A phenylalanine at the end of a helix is the most distinctive residue of this site on the target, a nucleotidyl transferase of the AbiEii/AbiGii toxin family from Pseudomonadota. The design set against it is an 83-residue minibinder. Every structure described here, and every gain, loss or lack of change, is a computational estimate rather than a measurement.

The target sequence is: MGIDELRRGLDPSEIVEIAPDIASFVPAVALPTAKISVLSLKRTFWEKATLIHVECRRPTEKRSANRLSRHWYDLACLADHKLGHDAVVDRRLLDDVVQLKQAFFYSSYAGYDRCNAGGLQLIPDDDSLGALQSDYAAMRSAGMFYADPPEFGAIIERLRRLESLINQKA

The starting binder is: MKHIKNLRELLEYFDIDLSEDEIDFVLHDFFSEDIDFEVIEDDDDTVEVRNAGGRRFEFSRKQLSDAFAYLREIYREYREAHR

Predicted structure:
Amino acid sequence: MGIDELRRGLDPSEIVEIAPDIASFVPAVALPTAKISVLSLKRTFWEKATLIHVECRRPTEKRSANRLSRHWYDLACLADHKLGHDAVVDRRLLDDVVQLKQAFFYSSYAGYDRCNAGGLQLIPDDDSLGALQSDYAAMRSAGMFYADPPEFGAIIERLRRLESLINQKA
Amino acid sequence: MKHIKNLRELLEYFDIDLSEDEIDFVLHDFFSEDIDFEVIEDDDDTVEVRNAGGRRFEFSRKQLSDAFAYLREIYREYREAHR
Repeated sequence: MGIDELRRGLDPSEIVEIAPDIASFVPAVALPTAKISVLSLKRTFWEKATLIHVECRRPTEKRSANRLSRHWYDLACLADHKLGHDAVVDRRLLDDVVQLKQAFFYSSYAGYDRCNAGGLQLIPDDDSLGALQSDYAAMRSAGMFYADPPEFGAIIERLRRLESLINQKA
Repeated sequence: MKHIKNLRELLEYFDIDLSEDEIDFVLHDFFSEDIDFEVIEDDDDTVEVRNAGGRRFEFSRKQLSDAFAYLREIYREYREAHR
């Protein structure tokens, strides 16, 4: 069992203990009073985008939607923020993130070299979308998102536009 | 040649100091894939590796240093939020 498989098998309550509070963390750290650096928020943008890219390409038999919908929510929040616009044009940072991931990780499906070459994927196939929508609804019902989170469909439509923009600028 | 197969071996090879709590944190959100590569050539500025698929890649020690500085900062903010 790899670390990824163990982590993906953890129940929703453990993610709250070991990961940033996604509903509060991303909006909170993007506020003027947050202590996290501008560079670190831009890197978070690309870390989330490349994580989502890999999940969009993951074979059906290796998929788990458990607690993953938060990454789509987080990236959508960052994309609407001023820092998201700044991140999209920072292609050196994208290359840095991809270069290390390609060097460290092997996956026949990840396609990291596509990320800054017009092939970044943020929108998964229909089966994965269904599973993610169910995961998002469960997290929303559990109060894991700040205030009044958008419908999952709205998140996806926003990320379709982001995907097109990222790939246009490649 | 050195074969690196997990985060702890990576940290040891590159002399990167993370606490146990930091290691647990980064494994859950940032190392979503298994680490598996060989170091082919390592000078003070540039590291050449071969991943498990046989492809060769290069990165600078600065890229690596910046990545772990980022991870430590994110962990610090995470810990503050859950104090």

That phenylalanine, the target's Phe104, lies against the binder's Leu10, Phe31, Phe37, Phe59 and Leu64, and its backbone hydrogen bonds to that of binder Asp36. Elsewhere, the binder's third helix meets target residues between Lys35 and Glu47.

The first variant combines D36W and E73L, and its predicted affinity falls far below that of the start. In a binder loop, tryptophan gives up the backbone hydrogen bond to target Phe104 and only grazes the surface. On the third helix, leucine rests on target Ile36 but cannot replace the glutamate's hydrogen bonds to Ser37 and Ser40. The binder shifts, and either loss of polar pairing could be responsible.

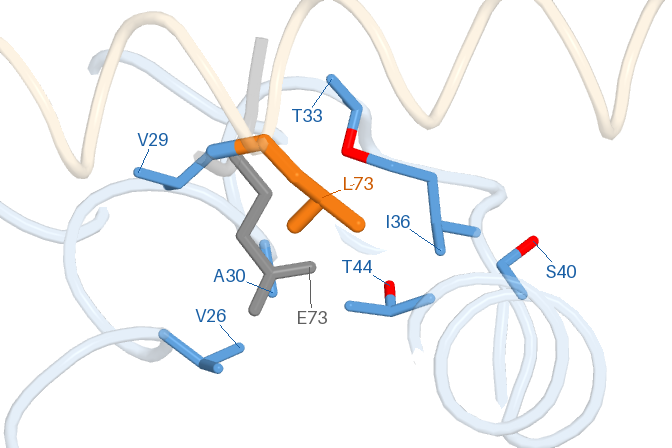
E73L near target Ile36, Ser40 and Thr44, with the old binder laid onto the new pose, the old side chain gray, the new one orange and target residues blue. Dashes in these pictures mark polar contacts in a single prediction; the description keeps to bonds found in a majority of the models.

Carrying I35L and F57W, the binder is predicted to bind far less readily than the start. Loop residue 35 now reaches target Phe104 as well as Phe105, while strand residue 57 stays against target Gln102 and Ala103. These local contacts do not explain the result, but the binder moves, and its third helix loses hydrogen bonds to target Ser37 and Thr44.

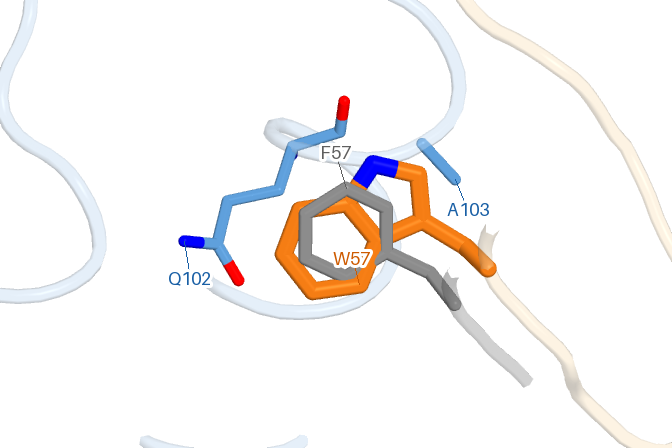
F57W beside target Gln102 and Ala103.

For D36W with E58Y, the computed change in binding is a decrease from the start. Binder Tyr58, on the fourth strand, gains a backbone hydrogen bond to target Gln99, which the glutamate hardly reached. Binder Trp36 again lacks the backbone bond to target Phe104, suggesting that this bulky ring fits the loop poorly.

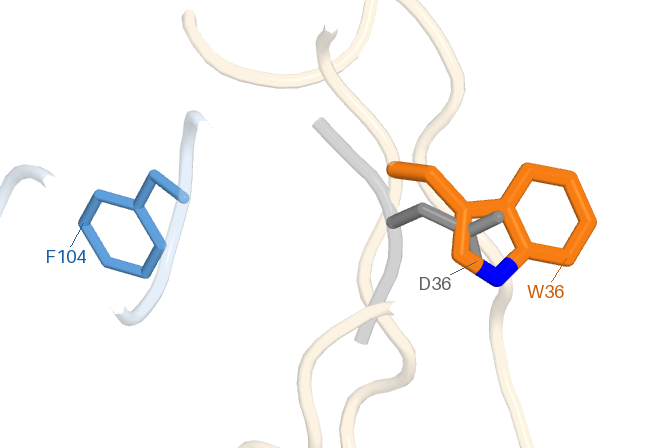
D36W beside target Phe104.

With I35P and D36K, the binder is expected to bind more tightly than the start. Proline keeps the isoleucine's contact with target Phe105, and lysine preserves the backbone bond to Phe104. As the binder resettles, its Phe31 meets target Lys101 and its Ser32 hydrogen bonds to target Glu55 and Arg58. Proline may stiffen the loop in a useful shape, though its effect cannot be separated from the charge reversal beside it. This becomes the best design so far.

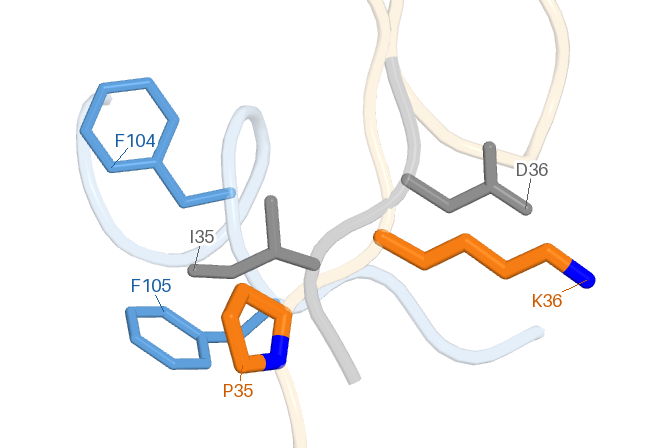
I35P and D36K alongside target Phe104 and Phe105.

Adding D29N and E77A earns the verdict of a predicted gain. On the second helix, binder Asn29 retains the backbone hydrogen bond to target Lys48 and adds contact with target Phe25, perhaps because a neutral amide sits more easily beside a ring than a carboxylate does. The binder's own Phe25 joins it there, and its His28 forms a backbone hydrogen bond with target Arg70. Alanine gives up the glutamate's contacts, at this stage with target Val26 and Pro27. Both swaps join I35P and D36K in the best design so far.

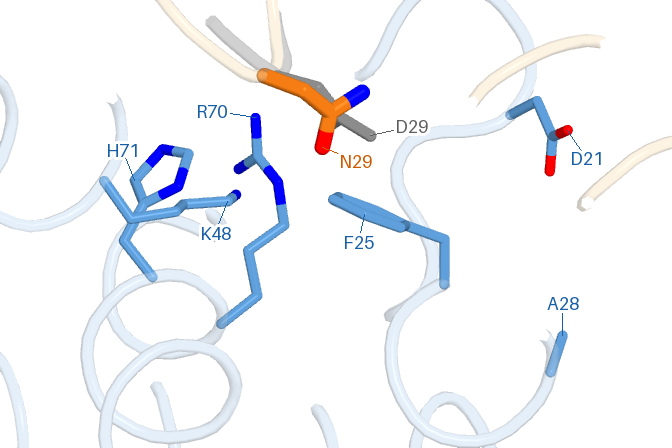
D29N among target Phe25, Lys48, Arg70 and their neighbours.

The variant with L10M and F59Y retains about the same predicted affinity. Methionine, on the first helix, keeps the leucine's contact with target Phe104 and extends to Phe105. Tyrosine, on the fourth strand, preserves most of the phenylalanine's packing and hydrogen bonds to target Asp96. Contacts lost along the binder's second helix may offset these additions, and neither swap is kept.

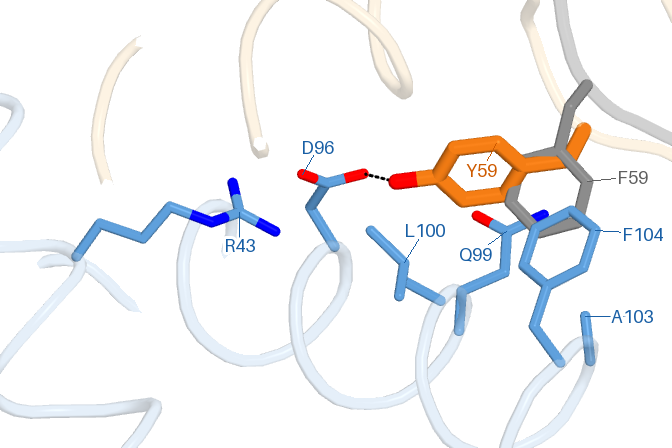
F59Y near target Asp96, Gln99, Leu100 and Phe104.

When F59Y is paired with Q63Y, the modelled binder engages the target less readily than the best design so far. Binder Gln63, on the third helix, hydrogen bonds to target Asp96 and Gln99, whereas tyrosine there holds only Asp96. Binder Tyr59 keeps its packing and bonds to the backbone of target Gln99, but the pose changes. Since F59Y was tolerated before, Q63Y is the likelier cause.

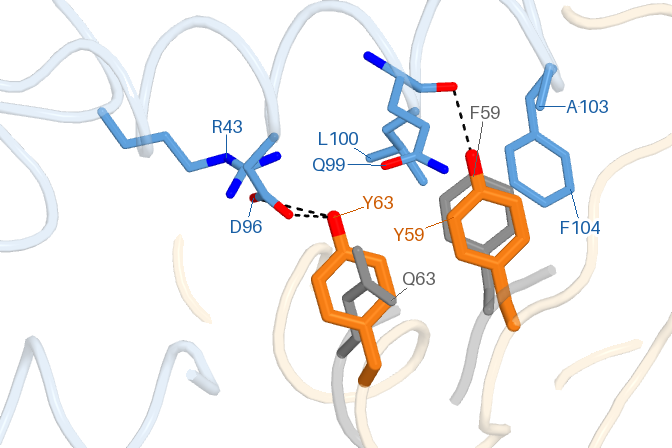
F59Y and Q63Y facing target Asp96, Gln99, Leu100 and Phe104.

Q63Y with Y78W brings a large decrease in computed binding. Both enlarge third-helix side chains, the glutamine that bonded to target Asp96 and Gln99 and the tyrosine that lay against target Phe25. The variant cannot be placed reliably on the target, so there are no new contacts to explain the loss.

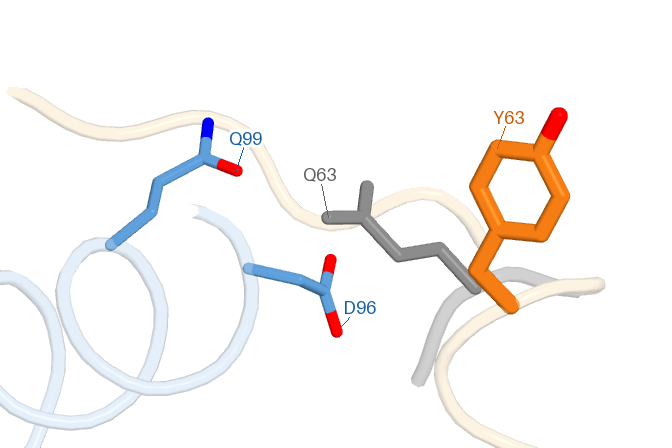
Q63Y near target Asp96 and Gln99, with the variant laid onto the earlier design's pose.

With F37Y and L64K, the binder is expected to bind less tightly than the best design so far. Tyrosine on the second strand still meets target Phe104, but lysine on the third helix abandons the leucine's packing against target Leu100 and Phe104 and finds no stable partner. A charged side chain probably suits this nonpolar patch poorly, although the tyrosine's hydroxyl may also carry a cost.

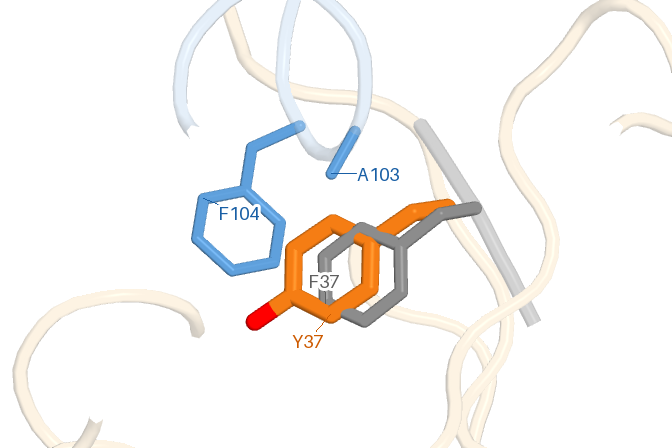
F37Y beside target Ala103 and Phe104.

On F14S and L64V, the predicted verdict is roughly neutral. Binder Phe14, on the first helix, has come to lie against target Phe104, and serine forfeits that contact. The shorter valine keeps target Phe104 but no longer reaches Leu100. The ring at binder position 14 thus seems dispensable, though new contacts from binder Ser32 to target Leu51 and Val54 may compensate. The best design so far is unchanged.

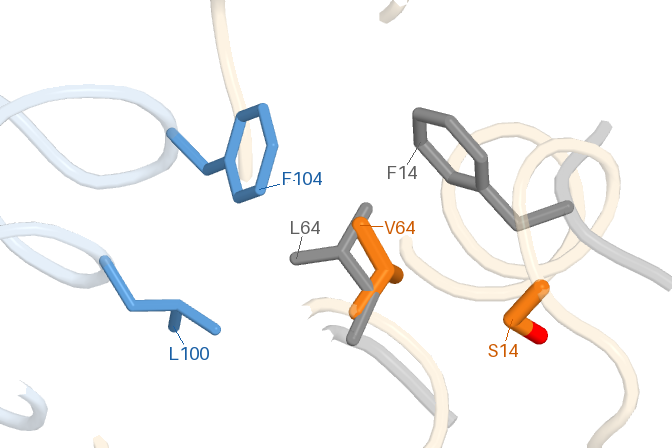
L64V and F14S with target Leu100 and Phe104.

F37I and N51W leave predicted affinity greatly diminished. The first removes an aromatic ring from beside target Phe104. The second puts a large indole on the third strand, where asparagine bonded to the backbone of target Gln102 and fitted against Ala103 and Tyr106. Crowding is plausible, but no dependable model of the complex emerges to show it.

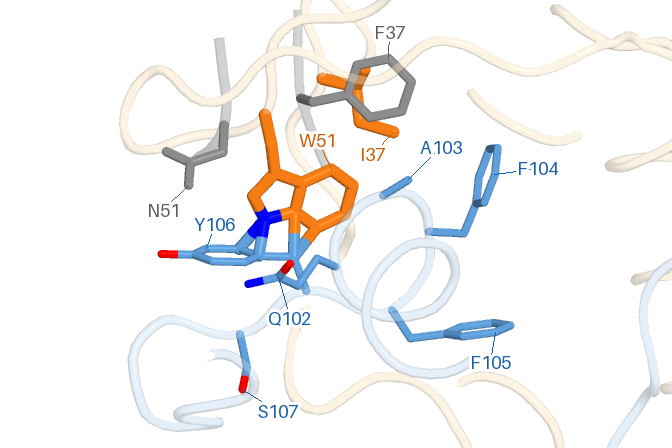
N51W and F37I along target residues Gln102 to Ser107.

Given L10H and F59L, the binder is predicted to bind less readily than the best design so far. Histidine still touches target Phe104 but is more polar than the leucine it replaces. Binder Leu59 keeps target Gln99, Leu100 and Phe104 while losing Ala103. The tolerated variant with tyrosine there also lost Ala103, so reduced bulk or the histidine's polarity is a better explanation.

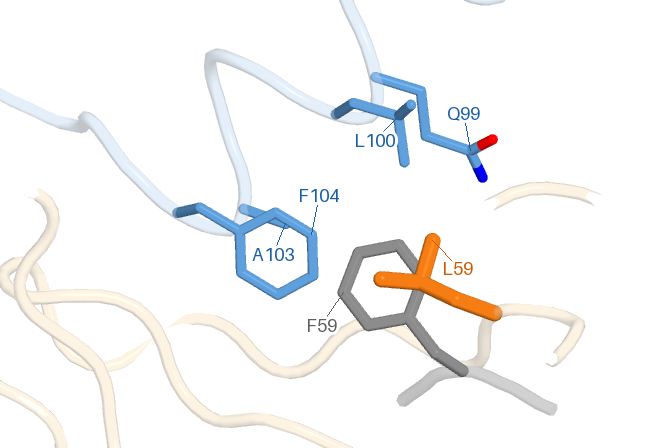
F59L facing target Gln99, Leu100, Ala103 and Phe104.

For P35D with F37L, the computed change is a large decrease in binding. Proline lay against target Phe104 and Phe105; aspartate leaves Phe104 and hydrogen bonds to the backbone of target Tyr106. Binder Leu37 still reaches target Phe104, but the binder shifts and its second helix loses contacts with target Phe25 and Arg70. The new bond apparently cannot make up for the altered fit.

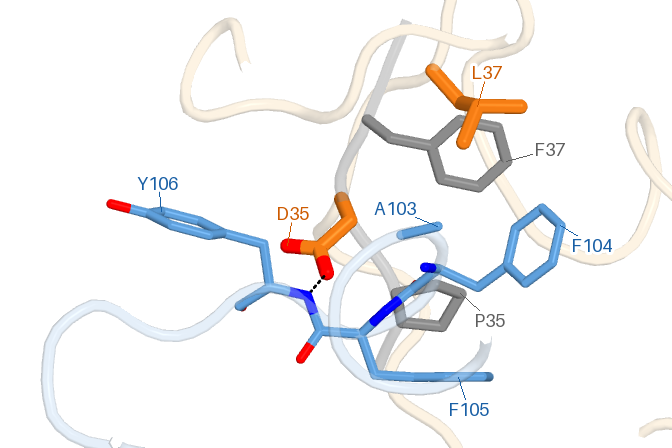
P35D and F37L beside target Ala103, Phe104, Phe105 and Tyr106.

With P35Y and L71Y, binding is expected to be far less tight than in the best design so far. The loop tyrosine holds target Phe105 but not Phe104. On the third helix, where leucine lay along target Arg43 and Glu47, tyrosine hydrogen bonds to Glu47 and touches Leu100. Again the binder moves and sheds second-helix contacts, consistent with proline helping to set its position.

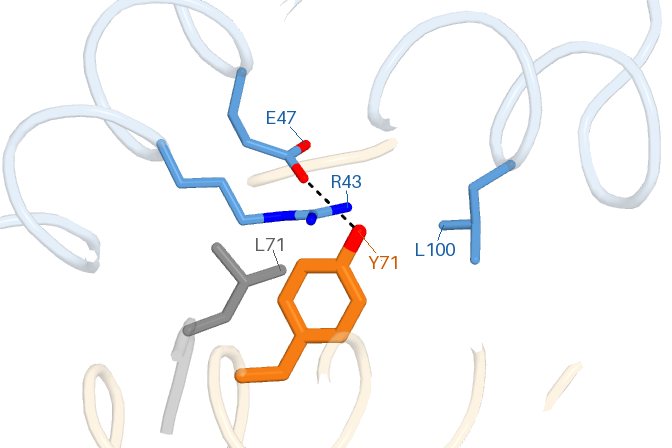
L71Y among target Arg43, Glu47 and Leu100.

The verdict on F14Y and P35R is a large predicted loss. Binder Tyr14 lets go of target Phe104, but serine did so without evident harm, which points toward the arginine. Like aspartate, it trades target Phe104 for the backbone of Tyr106, and here the neighbouring binder Lys36 also loses its backbone bond to target Phe104.

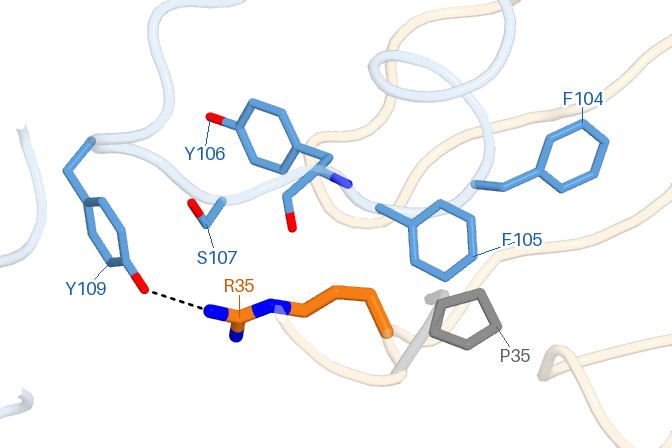
P35R near target Phe104, Phe105, Tyr106 and Tyr109.

After L10R and A67P, predicted affinity drops far below that of the best design so far. Arginine brings charge where leucine touched target Phe104. The alanine only brushed target Arg43 and Leu100, but proline lacks the amide hydrogen a helix needs and may distort the binder's third helix. Without a trustworthy pose, both explanations remain conjecture.

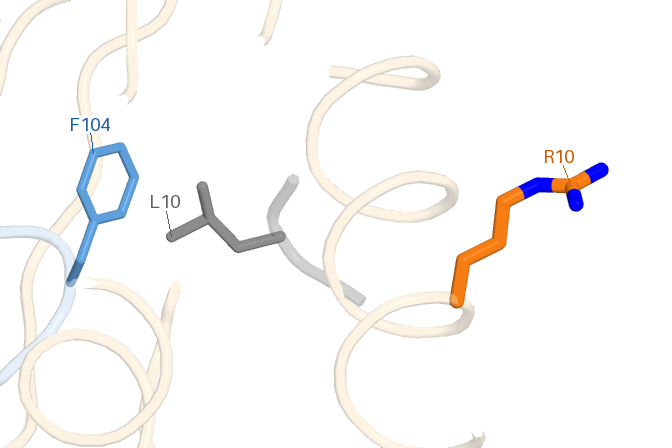
L10R beside target Phe104, with the variant laid onto the earlier design's pose.

Bearing F59R and Q63E, the modelled binder binds less readily than the best design so far. Arginine hydrogen bonds to target Gln99 and still touches Ala103 and Phe104, but loses the ring's packing against Leu100. Glutamate exchanges the glutamine's hydrogen bonds for a negative charge close to target Asp96, which probably repels it.

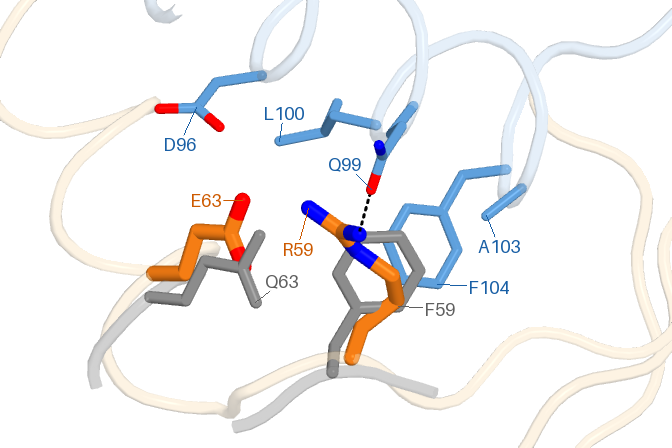
F59R and Q63E facing target Asp96, Gln99, Leu100 and Phe104.

The best design overall carries D29N, I35P, D36K and E77A. It is predicted to bind better than the start, and its interface is modelled with confidence.

Its sequence is: MKHIKNLRELLEYFDIDLSEDEIDFVLHNFFSEDPKFEVIEDDDDTVEVRNAGGRRFEFSRKQLSDAFAYLREIYRAYREAHR

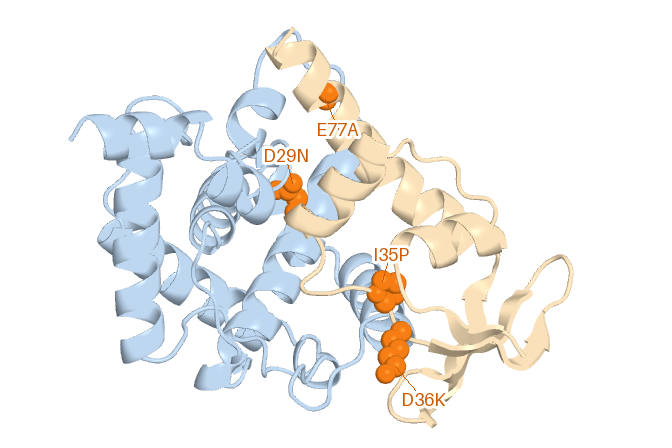
The final complex, with the target pale blue, the binder pale orange and the side chains that differ from the start as orange spheres.

The predictions favor a binder that surrounds target Phe104 with nonpolar side chains: leucine at binder positions 10 and 64, and phenylalanine at 37 and 59. Variants with Met10, Tyr59, Val64 or Ser14 hold level, whereas those placing charge at 10, 59 or 64, or replacing Phe37, fare worse. In the binder's loop, the preferred pair is Pro35 and Lys36, with the backbone hydrogen bond to target Phe104 intact. Every variant that replaces the proline or puts tryptophan at 36 loses ground.

Around this core, the predictions favor neutral Asn29 beside target Phe25, in company with a small Ala77 on the binder. They also favor keeping matched polar partners: binder Gln63 with target Asp96 and Gln99, binder Asn51 with the backbone of target Gln102, and binder Glu73 with target Ser37 and Ser40. Larger aromatics at binder positions 51, 57 or 63, an acid beside target Asp96 and proline within the third helix all appear best avoided. Because the swaps came in pairs, each of these preferences is an inference, firmest where different variants agree.